# Designing an antibody against KefG

A glutamate sits in a loop of the bacterial protein KefG, with a proline on one side and a glycine on the other. KefG, an ancillary protein of a glutathione-regulated potassium-efflux system, is our target, and the binder is an antibody Fv. All structures and binding outcomes here are computational predictions, informed guesses rather than measured results.

Target sequence: MSFVLVVFVHPAVRRSRLNRSLRDAVRDLEGVRVHDLYETYPDFFIDVAAEQAVLREAGALVVQHPIYWYSCPALLKEWFDLVWQQGFAFGPGERALAGKPWVSAVSTGSQPGAYHPEGLHRFTLEEILRPFEATARLCGMTWQDPFVTHDAVGVSAEVVREIGQAYRRRLEALRDALKGP

Starting antibody: VH: DVQLQESGPSLVKPSQTLSLTCSVTGDSIIYDGWSWIRKFPGNRLEYMGFVGYDGRTYYNPSLKSRISITRDTSKNQYYLDLNSVTTEDTATYYCANGARGYWGQGTLVTVSA VL: DIVLTQSPATLSVTPGNSVSLSCRASQSVSQYLHWYQQKSHESPRLLIKYAFQRVSGIPSRFSGSGSGTDFTLSINSVETEDFGMYFCQQSKELPLTFGGGTKLEIK

Folding the sequences together gives this model.
């Protein structure tokens, strides 16, 4: 049975109520598997074969991380650099991820409103995510609209739970789309 | 708390320039985008444009070359100039920080001979 | 320009009942859809940002859902203070655009 793989990437998860809550909101869903990169590889020594194996099995990919410096935490970049090899992910060969949906699930917290077109960065967060979109397209994946939590610092626990429920609904929809006939 | 307040004339004659001032308190206008939005009779809202962090501007193409938005960071104010007005420019004009959802109280401007 | 179509134009409701307001975009706006309330002689008040993120100080009876082109504002157990106009607004791209509004009125 194909499943939704959530690659969860947060170097300081205890300090992020939002990212913990999002992970917790979906980790009990049937057909969803959460893979915590920083928990698995705190030393950055990535088992490439194991990562490629789980990617082959997954039917869809959700990449969940905070936005760090208009991008991602370092381990996610290392994971792409080492795991997403020519012949596996792109170029001639297997192309194991082709046809699979990609959803970026990201949060911002350091600059309220900064990713609004009128904000500090003059771009939506989807525009900032274009390197990930380009990666997905190179690998033949189907880029989906990101799930974005804006201005996450300082939100109440009640609002955090509401966001978690929205995230859960999004992943249920993604999982259900994999079931096909 | 951030507060925005529009000021300027309530009546402008056709062909003249409509000039409004937005005074901002509680935050510096240097660090964000600041916009003008108008509401026509009949409740239609139209985004007019903004002035941003480094003084760059965007103007709604529907207003073409008639609009100018400027700022004075020393006064913490930004401004709307709308040239060659007609009676179709009669509206309530708001200054706003759209990213954070802050709006002024609005000022009704009537364009009439 | 992205066109936002709100329906219904008017929604009559008895206080205590729940309602849903619809906003449809002419092309995907992803999550960049926001909901405002505007009562007579007041400025717009932001209720929900980015499709589902309720703004601090807004009652929990307000909630938002949807993504892409179809969005819903839900009000559970409408109170008399909720009557007025509701607008959706997209921030996916410039120019920012607004829906035509839904008037929520007492039945």

The glutamate is E118. Numbering runs sequentially along each chain, not by an antibody scheme. Antibody residues are labelled heavy or light, and the rest belong to KefG.

At the start, the heavy chain gathers around the E118 loop. The light chain reaches from H116 in that loop to E126, the strand from F147 to T149, and a helix bearing E158, E162 and I163. Each variant is made from the best design so far, called the template, and compared with it.

1. Light S91D replaces a CDR-L3 serine that rests against H116. The result is likely a far poorer binder than the template, and the model cannot settle on a pose. The surroundings may be unable to accommodate a charge in place of the small, neutral serine.

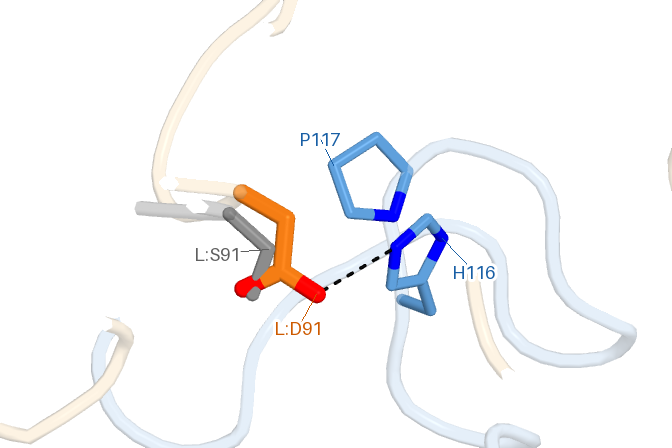
Light S91D near target H116 and P117, with the old side chain in gray, the new one in orange and target residues in blue. The close-ups each come from a single predicted structure, whose polar contacts are dashed; the text follows the consensus of the predictions, so the two can differ.

2. The antibody is altered by heavy D32G in CDR-H1 and heavy R100Y in CDR-H3, whose original residues only graze E118 and P112, respectively. Its predicted grip loosens, and the template stays. No reliable pose emerges, and the loss cannot be assigned to either mutation from this pair alone.

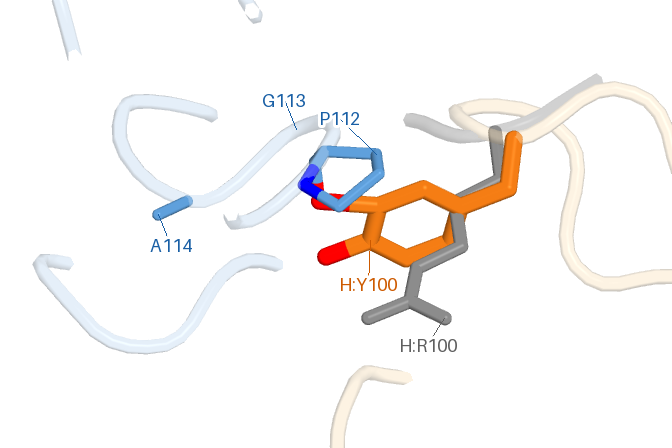
Heavy R100Y beside target P112, G113 and A114.

3. Heavy G33W puts tryptophan in place of a CDR-H1 glycine whose backbone hydrogen-bonds to the backbone of E118. Recognition of the target is predicted to be far poorer. The complex has no dependable pose, plausibly because such a close approach leaves no room for a bulky ring.

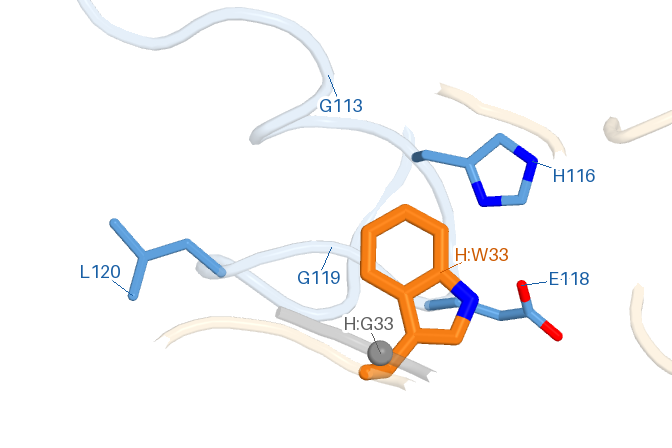
Heavy G33W laid onto the earlier design's pose, with target G113, H116, E118, G119 and L120.

4. Light S30N changes a CDR-L1 serine that hydrogen-bonds to E126, while light L96Y changes a CDR-L3 leucine lying against H116. This is likely a better binder, and it becomes the template. Light N30 keeps the E126 bond and also touches D145. Light Y96 leans on E118 and hydrogen-bonds to it, while the framework residue heavy Y47 lets go of that glutamate. Heavy Y53 gains a backbone bond to E118 as well. Tyrosine's reach and hydroxyl probably suit the carboxylate, though either mutation could be responsible for the gain.

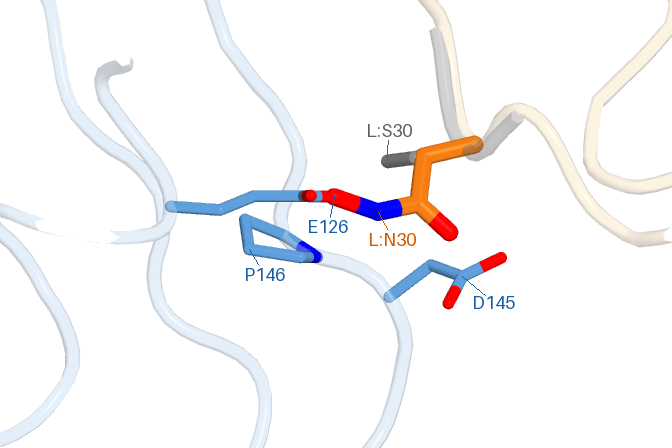
Light S30N with target E126, D145 and P146.

5. Light S91D returns, on a template where the serine only brushes H116. The predicted grip tightens, and the mutation is carried forward. The aspartate sits against H116 and hydrogen-bonds to it through both side chain and backbone. CDR-L1 adjusts too: light S28 bonds to D145, light Y32 bonds to H150, and light N30 trades its E126 bond for the backbone of P146. A carboxylate is a natural partner for histidine, but the contrast with variant 1 suggests that it needs the setting created by one or both mutations of variant 4.

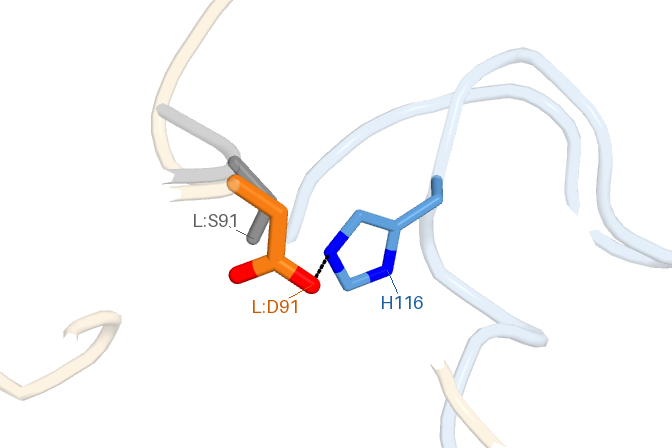
Light S91D beside target H116.

6. Heavy R100D reverses a charge at the edge of P112, and light Y96F removes the hydroxyl that bonds to E118. Modelled recognition is much poorer, with no trustworthy pose. Losing the hydrogen bond could be costly, as could adding an acid near the E118 loop, but the pair does not separate these effects.

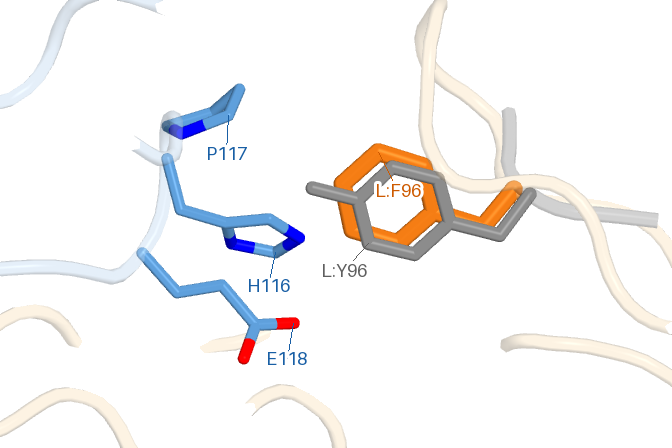
Light Y96F near target H116, P117 and E118.

7. Heavy R100Y now comes alone, replacing the arginine that skims P112. The variant is likely a far poorer binder than the template. The tyrosine does hydrogen-bond to E118, but light Y32 loses H150 and light Q53 loses V159. The ring may shift the antibody at the light chain's expense, although the contacts do not fully explain so large a drop.

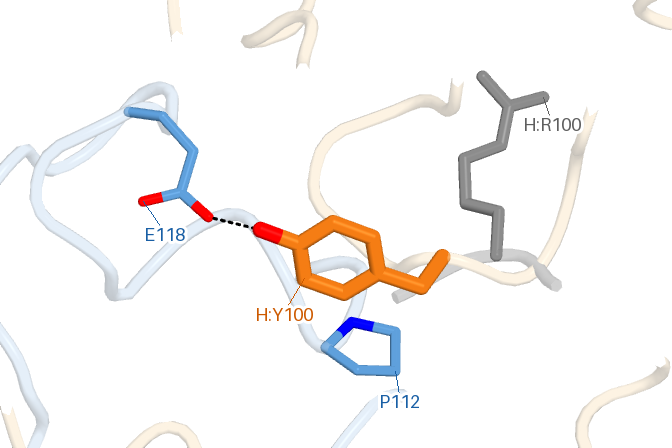
Heavy R100Y with target P112 and E118.

8. Light Y96L restores the original leucine in place of the tyrosine that holds E118. The computed grip loosens sharply, and no convincing pose remains. This isolates light Y96 as important to the template, probably because leucine cannot supply its hydrogen bond. Together with variant 1, it also suggests that light D91 depends on the tyrosine, since light N30 is still present here and is not enough.

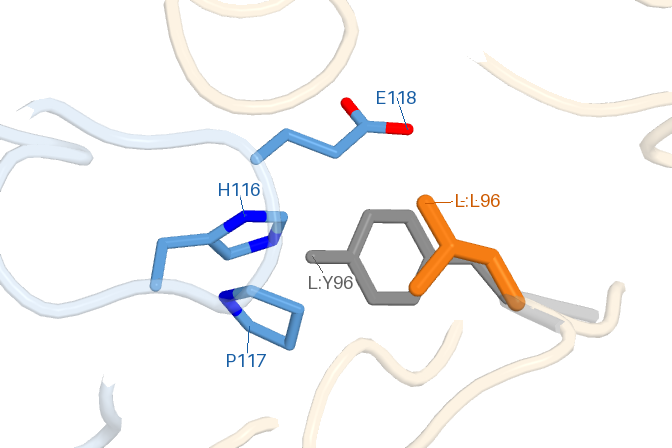
Light Y96L near target H116, P117 and E118.

9. Heavy D32S removes the charge from a residue that has only glancing contact with E118. Predicted recognition is intact, about level with the template, which is retained. The serine is just as marginal a contact. Heavy R100 settles against P112 and light F52 against F147, while light D91 loses its backbone bond to H116. The acid at heavy position 32 seems dispensable.

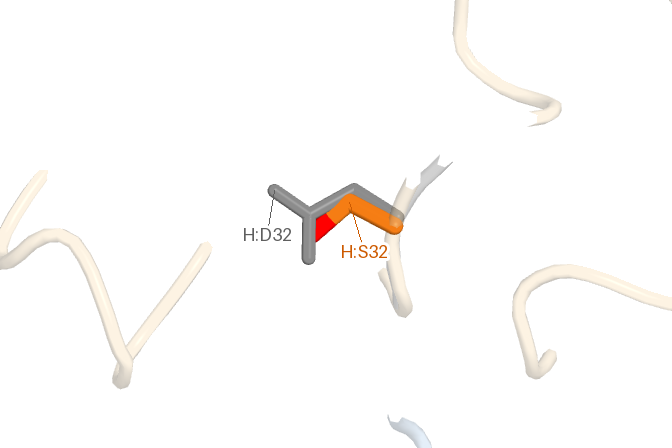
Heavy D32S, with no target residue close enough to be drawn.

10. Heavy D32G removes that same peripheral side chain, and light K92R replaces a CDR-L3 lysine salt-bridged to E126. The result is likely a better binder, and both mutations enter the template. Heavy G32 still hardly meets E118, but light R92 bridges to D145 as well as E126. The shifts elsewhere match those in variant 9. Arginine's broad charged group, able to span neighbouring acids, is a plausible explanation, though it is not tested alone.

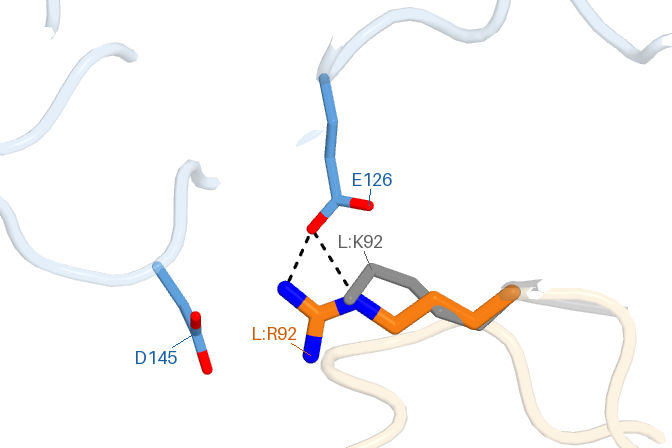
Light K92R with target E126 and D145.

11. Heavy Y53F alters a CDR-H2 tyrosine that lies on G119 and L120 and bonds to E118 backbone to backbone, while light D91L replaces the aspartate bonded to H116. The grip is predicted to loosen, so neither is kept. Heavy F53 retains the backbone bond and L120 but loses G119. Light L91 scarcely reaches H116, and light R92 loses its bridge to D145. Giving up the aspartate's pairing with histidine may be the cost, but the missing tyrosine hydroxyl could also contribute.

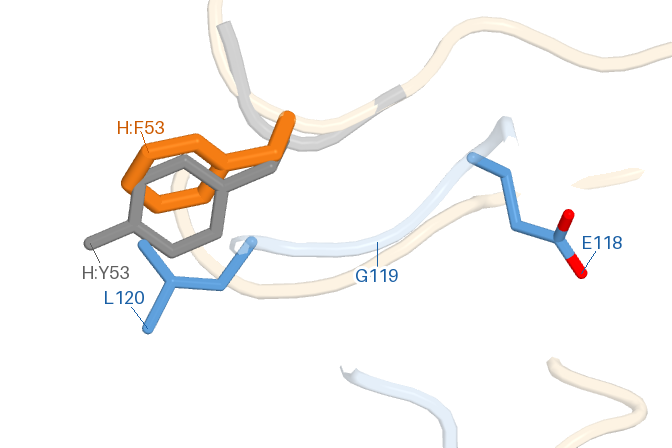
Heavy Y53F beside target E118, G119 and L120.

12. Light N30T and light Y32G both change CDR-L1, where the asparagine touches D145 and bonds to the P146 backbone, and the tyrosine rests on and bonds to H150. Recognition is expected to be far poorer. The threonine still touches D145 but lacks the backbone bond, and the glycine makes no lasting contact. Light S28 and light R92 both lose their links to D145. Removing the ring, shortening the polar side chain, or both may unsettle this whole patch.

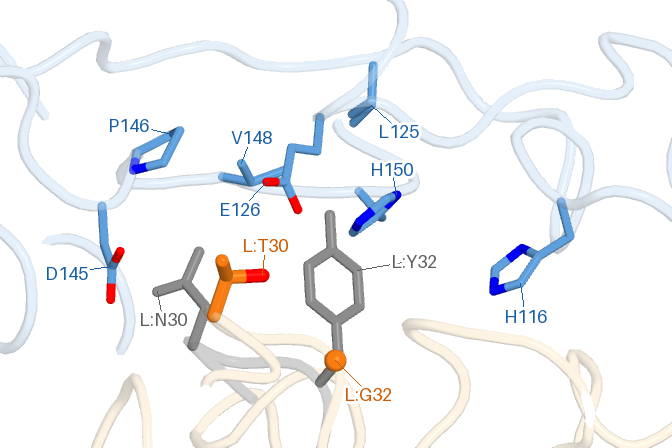
Light N30T and light Y32G with target H116, L125, E126, D145, P146, V148 and H150.

13. Heavy R56D replaces a CDR-H2 arginine that bonds to the P117 backbone and lies against the like-charged R122, and light Y32S takes the ring away from H150. This is likely a far poorer binder than the template, and the model cannot place it reliably. An acid facing R122 looks attractive on paper, but any benefit may be outweighed by losing the arginine's backbone contact or the tyrosine.

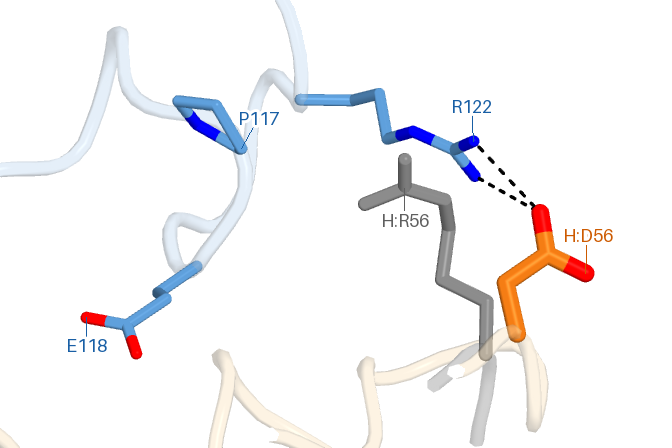
Heavy R56D near target P117, E118 and R122.

14. Light Y50D replaces a CDR-L2 ring that touches H116 and H150, and light D91E lengthens the acid bonded to H116. The predicted grip loosens greatly, leaving no clear pose. Lost aromatic packing, an overlong side chain or repulsion between the two acids could each play a part.

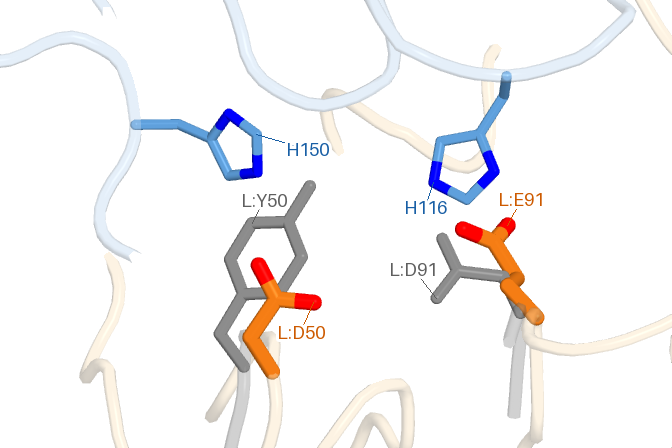
Light Y50D and light D91E with target H116 and H150.

The best design overall is variant 10, which is predicted to bind far better than the start. It carries heavy D32G and light S30N, S91D, K92R and L96Y.

Final antibody: VH: DVQLQESGPSLVKPSQTLSLTCSVTGDSIIYGGWSWIRKFPGNRLEYMGFVGYDGRTYYNPSLKSRISITRDTSKNQYYLDLNSVTTEDTATYYCANGARGYWGQGTLVTVSA VL: DIVLTQSPATLSVTPGNSVSLSCRASQSVNQYLHWYQQKSHESPRLLIKYAFQRVSGIPSRFSGSGSGTDFTLSINSVETEDFGMYFCQQDRELPYTFGGGTKLEIK

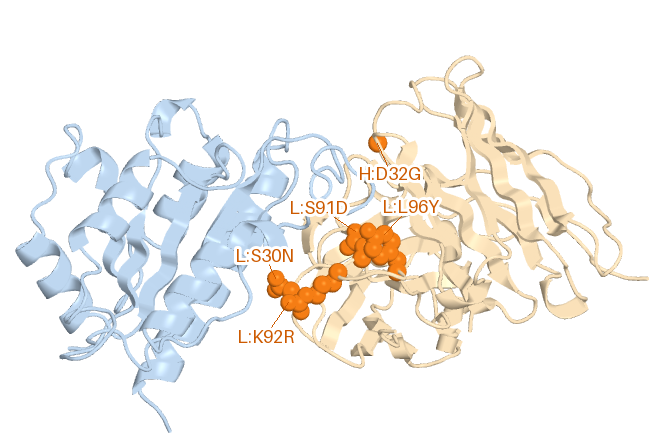
The whole final complex, with the target in pale blue, the antibody in pale orange and side chains that differ from the start as orange spheres.

For KefG, the predictions favor polar partners for the E118 loop: a tyrosine at light 96 to hydrogen-bond to E118 and, with that in place, an aspartate at light 91 for H116. These choices have the clearest support, since each is tested alone. Heavy F50, Y53 and R56 line the same loop, and heavy D54 pairs with R122.

Elsewhere, the favored design sets tyrosines at light 32 and 50 against H150, an asparagine at light 30 against the P146 backbone, and an arginine at light 92 between E126 and D145, though the evidence here comes from paired mutations. Light F52 covers the hydrophobic patch of F147, I163 and A166, and light R54 meets E158 and E162, but neither is varied.

The predictions argue against bulk at heavy 33, tyrosine at heavy 100, and leucine at light 96 alongside aspartate at light 91. Variants that strip the rings from light 32 or 50 also fare poorly. Heavy 32, at the rim of the interface, appears free to take a small, neutral residue.